Interviewer: The target is a zinc finger CHC2-type domain-containing protein: MRAYQFMEHNILVTISEYLNLTKRKKNYFGLCPFHYDKTPSFAVYPDRNMFHCFGCGAEGDSNDFIEKLCLLAWVRLRHTA

The starting binder is a nanobody, numbered sequentially along its chain: DVQLVESGGGLVQPGGSLRLSCAASESISRMPLLAWYRQGPGEQRELVAVIISPEIPLYADSVKGRFTISRDNAKNMVYLLMSNLRPEDTAVYYCNRILGDPWGQGTQVTVSS

Predicted structure:
Amino acid sequence: MRAYQFMEHNILVTISEYLNLTKRKKNYFGLCPFHYDKTPSFAVYPDRNMFHCFGCGAEGDSNDFIEKLCLLAWVRLRHTA
Amino acid sequence: DVQLVESGGGLVQPGGSLRLSCAASESISRMPLLAWYRQGPGEQRELVAVIISPEIPLYADSVKGRFTISRDNAKNMVYLLMSNLRPEDTAVYYCNRILGDPWGQGTQVTVSS
Repeated sequence: MRAYQFMEHNILVTISEYLNLTKRKKNYFGLCPFHYDKTPSFAVYPDRNMFHCFGCGAEGDSNDFIEKLCLLAWVRLRHTA
Repeated sequence: DVQLVESGGGLVQPGGSLRLSCAASESISRMPLLAWYRQGPGEQRELVAVIISPEIPLYADSVKGRFTISRDNAKNMVYLLMSNLRPEDTAVYYCNRILGDPWGQGTQVTVSS
């Protein structure tokens, strides 16, 4: 269990648990979970241990990814009328 | 696009229980946010529950304590267990990802005495 928690800080390992990613050279691309898009604009940069979405501008490390998922869910629940 | 097919709806008396099921056409293991929505007569569709991968649930205040969302990745299923149902829970219930798939037909839940 503790070994997996050290690995959860690795951006590629973390995000690959949530998204299908396609490798292009040394980087990985997929569909952004934070905005609707059919284009794989969500980039994962293992060498910089970060992600960046060219569609909506979301970016950060593994912790930011999880926090943004939680925030999206919470915001959507608040805006339900 | 992922197809999500809802089932398990029906007519139930106030105070009753019902379990809704959502079958996905693709593996849900790579879907970090799965949700149940509902749309009552003359109302806008509203989000009632979200499950954040792996198993962290969030609920709208109107259903908190009465509804339980869950997922079974091995069976490719999302569930909504509804307890202590009230007439205002009457709606067509839909399963979807938070962002973006076409809506399915939904499953009708009617709570009436």

Designer: Every structure and effect on binding here is computed, not measured.

Interviewer: Describe the change in predicted affinity from the binder swap S29R.

Designer: Predicted affinity falls. In CDR1, serine and arginine alike only graze target E17, so the contacts don't explain the drop. The starting design remains the running best.

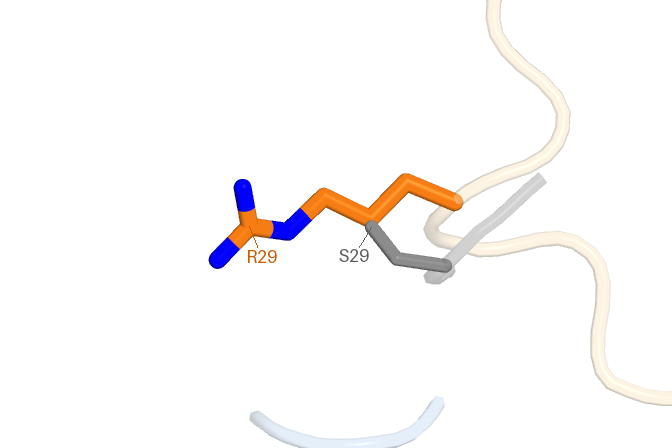
S29R, with the old side chain gray and the new one orange; target residues, blue in close-ups, are too distant to appear here. In every panel, a dashed line is a polar contact in that particular model; the description keeps to bonds found in a majority of the models.

Interviewer: How would you describe the impact of L33N with S53D?

Designer: Strongly negative, most likely. Binder L33 in CDR1 rests against target L69 and L72, and S53 in CDR2 against target Y18. The variant has no reliable pose. Polar or charged groups may suit that greasy surface poorly, but neither swap can be blamed alone.

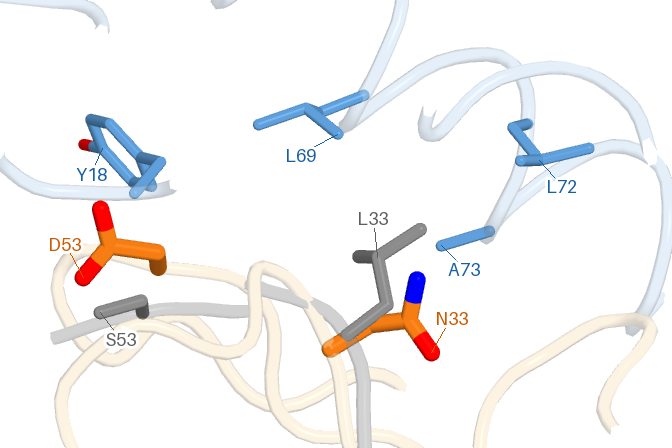
L33N and S53D, overlaid on the earlier pose, with target Y18, L69, L72 and A73.

Interviewer: Is L33W likely to strengthen binding?

Designer: No, it probably weakens it greatly. The binder can no longer be placed with confidence. Tryptophan is hydrophobic too, but its double ring may be too bulky beside target L69 and L72.

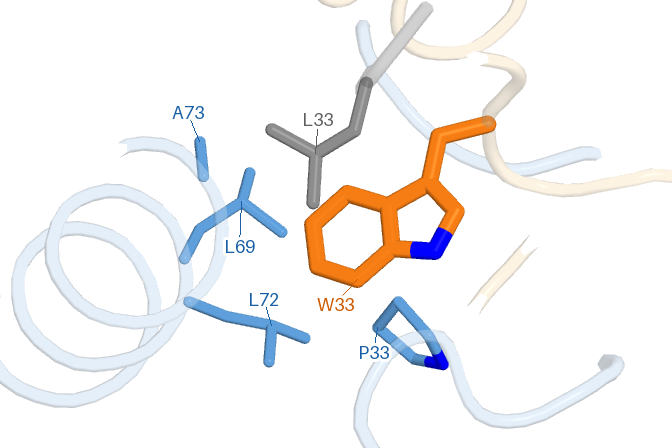
L33W with target P33, L69, L72 and A73.

Interviewer: Say the binder carries L58W. Gain, loss, or no real change?

Designer: A large predicted loss. This CDR2 leucine lies against A73 and L77 on a target helix, and with tryptophan no convincing pose emerges. The fit may leave little room for a rigid ring.

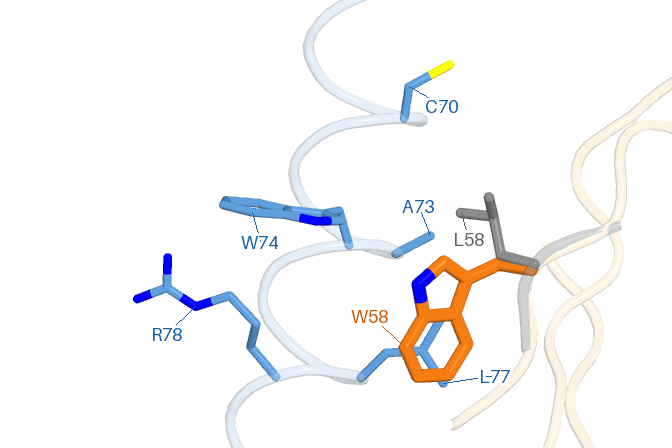
L58W, overlaid on the earlier pose, with target C70, A73, W74, L77 and R78.

Interviewer: True or false: V50T with G100N would cost some binding.

Designer: True, binding is predicted to drop. Binder V50 in CDR2 contacts target A73 and L77, while G100 in CDR3 skims target Y36. The variant sits differently: T50 touches and hydrogen-bonds to target W74, and N100 meets target Y18 and bonds to the E17 backbone. These new bonds apparently don't compensate for the original fit.

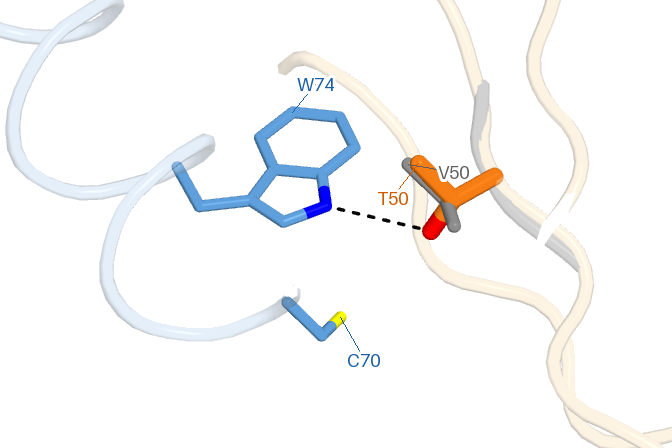
V50T, with the old binder overlaid on the new pose, beside target C70 and W74.

Interviewer: Is the variant with R30I and G100R a better binder than the running best?

Designer: No, it's predicted to be far poorer, with no dependable pose. Binder R30 in CDR1 normally lies along target E17 through N20 and hydrogen-bonds to the target's S16 backbone. Replacing it, adding bulk and charge at binder position 100, or both could be responsible.

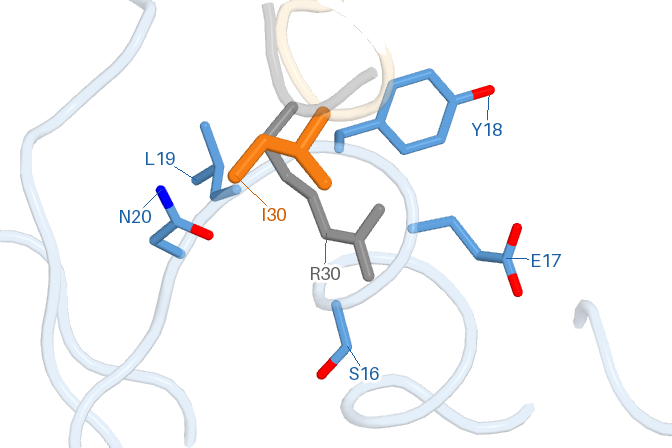
R30I, overlaid on the earlier pose, with target S16 through N20.

Interviewer: What happens to predicted affinity with R30G?

Designer: It rises. Glycine gives up that hydrogen bond and only brushes target Y18, L19 and N20, but binder P32 gains contact with target P33. A smaller, more flexible residue may let CDR1 settle better. R30G joins the running best.

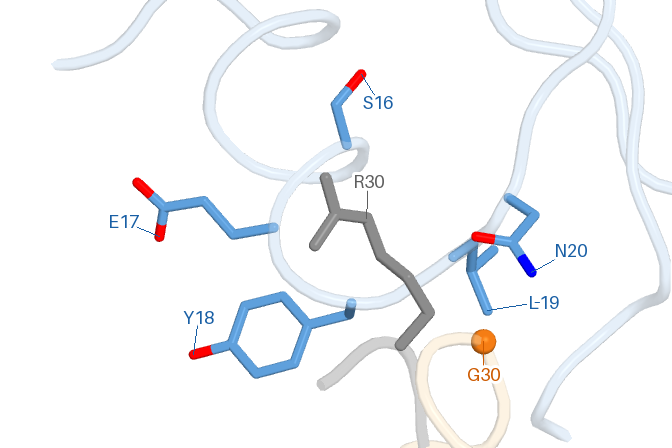
R30G with target S16 through N20.

Interviewer: What impact does S29R have on this new background?

Designer: Negligible, most likely. Either side chain only skims the area around target Y18. Binder D1 picks up target K38, while binder V50 and L58 lose target L77, changes that may offset each other. The swap isn't kept.

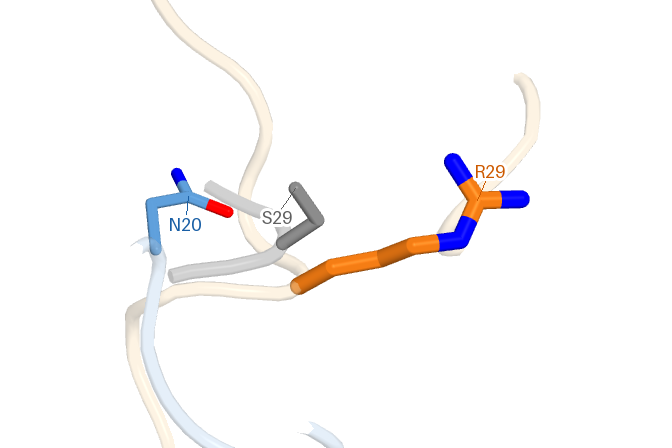
S29R with target N20.

Interviewer: Is I52F likely to strengthen binding?

Designer: No, it probably weakens it severely. This CDR2 isoleucine fits against target C70 and A73, and phenylalanine leaves the pose uncertain. Those small residues may bring the helix too close to accommodate a ring.

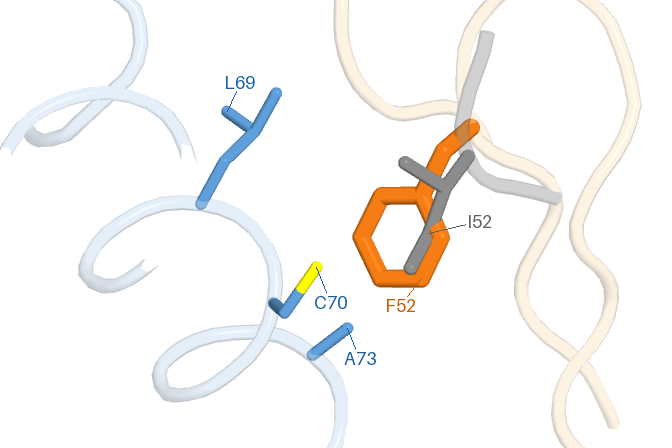
I52F, overlaid on the earlier pose, with target L69, C70 and A73.

Interviewer: Suppose V50W goes in. Gain, loss, or no real change?

Designer: A heavy predicted loss, with no trustworthy pose. Valine sits against target A73 and L77, where tryptophan probably crowds the helix.

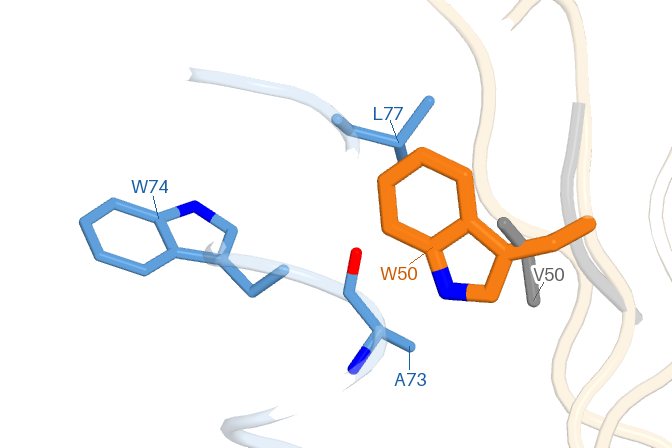
V50W, overlaid on the earlier pose, with target A73, W74 and L77.

Interviewer: True or false: L33A would cost some binding.

Designer: True, and the expected loss is large. No clear pose remains. Alanine is presumably too short to reach target L69 and L72. Since tryptophan also fares badly, the position seems to need an intermediate size.

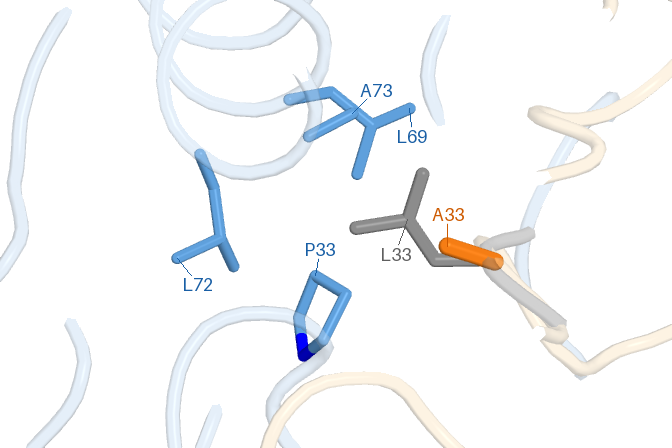
L33A, overlaid on the earlier pose, with target P33, L69, L72 and A73.

Interviewer: Does I98N with L99K make a better binder than the running best?

Designer: No, a far poorer one in the prediction. In CDR3, I98 contacts target L72, A73 and R76, and L99 covers the target loop from P33 to Y36. Both also make backbone hydrogen bonds. The variant can't be placed reliably, plausibly because hydrophobic packing is lost, though the swaps' effects can't be separated.

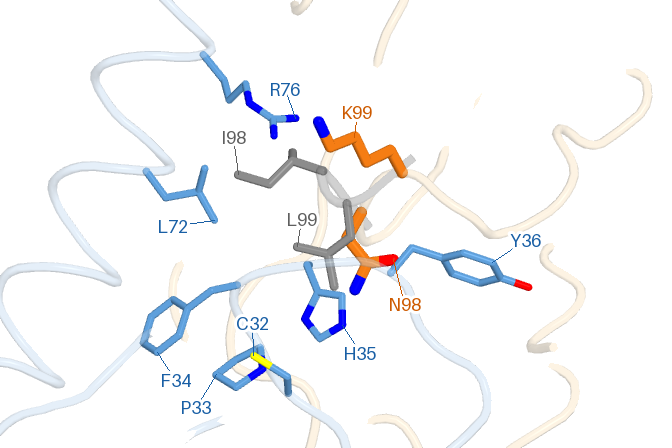
I98N and L99K, overlaid on the earlier pose, with target C32 through Y36, L72 and R76.

Interviewer: Describe the change in predicted affinity from Y59E.

Designer: It falls. Both residues at this CDR2 position make only glancing contact with target L77, so the contacts offer no explanation. A charge near that leucine might be unfavorable.

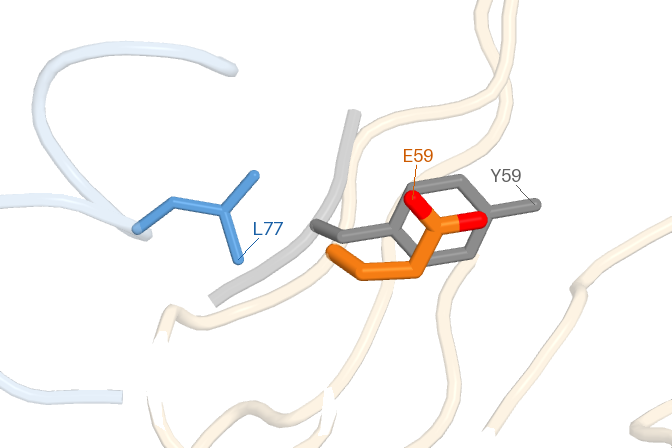
Y59E with target L77.

Interviewer: How would you describe the impact of L33K?

Designer: Very negative, most likely, and the pose becomes uncertain. Lysine has the reach, but would probably bury a charge against target L69 and L72. The running best still carries only R30G.

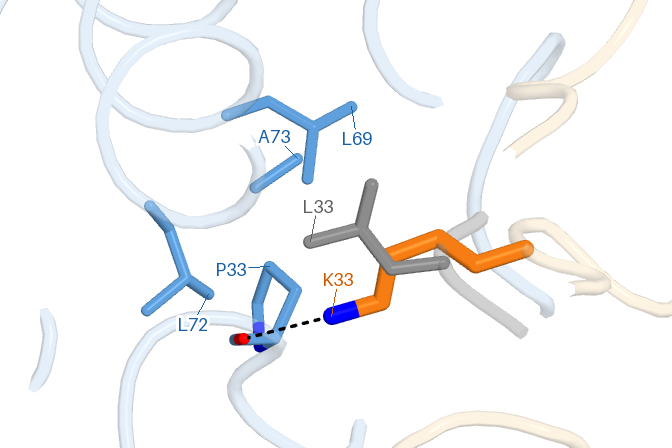
L33K with target P33, L69, L72 and A73.

Interviewer: Is I98L likely to strengthen binding?

Designer: Yes, likely. Leucine keeps contact with target L72, A73 and R76, although the backbone hydrogen bond to R76 isn't seen here. Binder L99 gains target L72 and releases target P33 and Y36, and binder P102 also loses Y36. Moving the side chain's branch point may seat CDR3 better on the helix. I98L is carried forward.

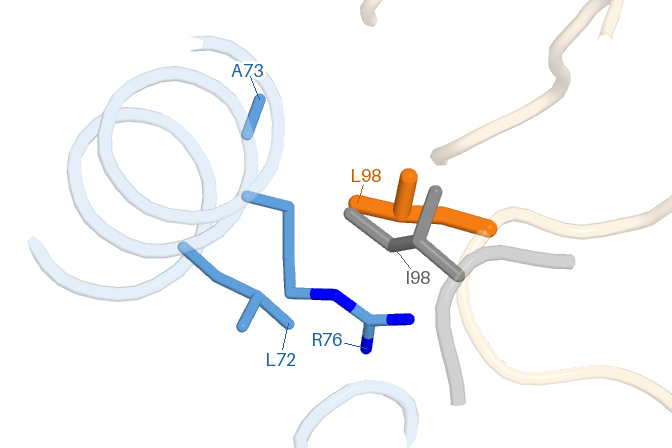
I98L with target L72, A73 and R76.

Interviewer: Say S29R and P57T go in together. Gain, loss, or no real change?

Designer: A predicted gain. Binder R29 only grazes target E17 and Y18, and position 57 in CDR2 has no steady contact before or after. However, binder I52 trades target A73 for Y18, binder S53 eases off Y18, and binder L58 gains target W74. Removing proline may let CDR2 adjust, but P57T never appears alone, so the credit belongs to the pair. Both are kept.

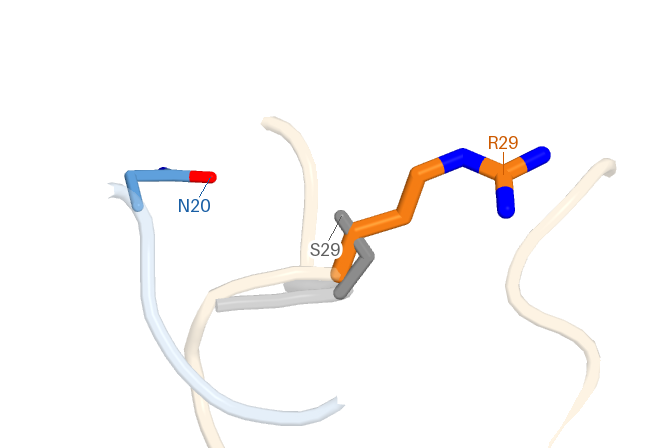
S29R with target N20.

Interviewer: True or false: L58H would cost some binding.

Designer: True, a great deal, as modelled. Leucine spans target A73, W74 and L77, whereas histidine retains only L77. Its flat, more polar ring seems a poor match for this hydrophobic patch.

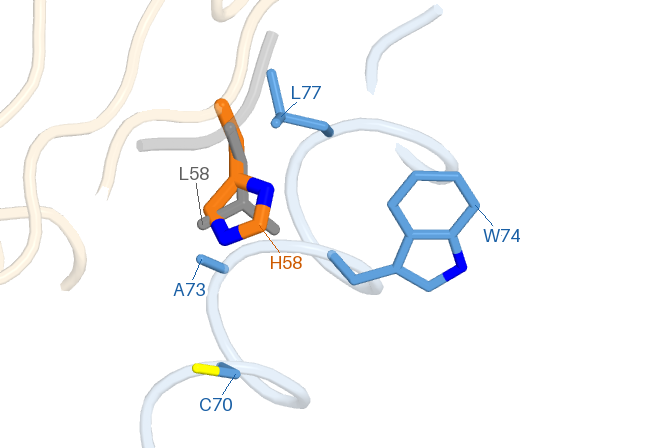
L58H with target C70, A73, W74 and L77.

Interviewer: Is the S53A variant a better binder than the running best?

Designer: No, it's predicted to be much poorer. Alanine rests on target Y18, which serine only brushes, and binder I52 regains target A73. Those added contacts don't explain the loss. Serine stays.

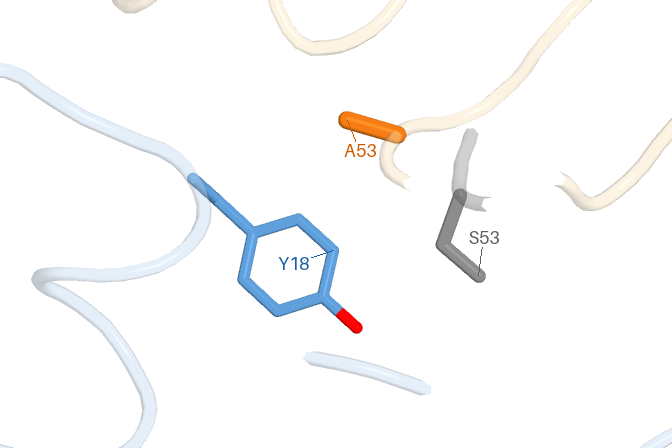
S53A with target Y18.

Interviewer: Which design is best overall?

Designer: The one carrying S29R, R30G, P57T and I98L. It has a confidently modelled interface and is predicted to bind far better than the start. Its sequence is: DVQLVESGGGLVQPGGSLRLSCAASESIRGMPLLAWYRQGPGEQRELVAVIISPEITLYADSVKGRFTISRDNAKNMVYLLMSNLRPEDTAVYYCNRLLGDPWGQGTQVTVSS

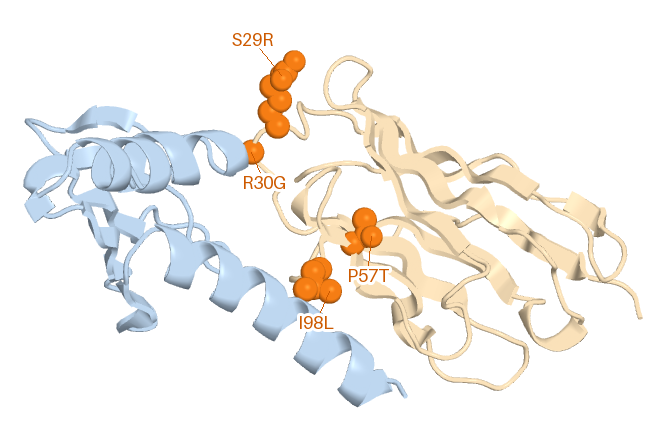
The final complex, with the target pale blue, the binder pale orange and side chains that differ from the start as orange spheres.

Interviewer: What does this target want from a binder?

Designer: The predictions favor medium-sized aliphatic side chains against the target's helical face from L69 to L77. Binder L33 meets target L69, V50 meets A73 and L77, I52 meets Y18, L69 and C70, and L58 meets A73, W74 and L77. In CDR3, leucine is preferred to isoleucine at 98, against target L72, A73 and R76, and its backbone hydrogen bond to R76 is present in the final model. Binder L99 bridges target F34, H35 and L72.

Binder P32 covers target Y18, L19 and L69, while framework L47 contacts target R76 and L77 and makes a backbone hydrogen bond to T80, though no variant probes either. Around the binder's edges, the predictions favor glycine at 30, serine at 53, tyrosine at 59, and R29 paired with T57.

They argue against large aromatic rings at binder positions 33, 50, 52 and 58, against shrinking L33, and against bringing polar or charged groups into the hydrophobic center. Extra contacts or hydrogen bonds alone don't ensure better predicted binding.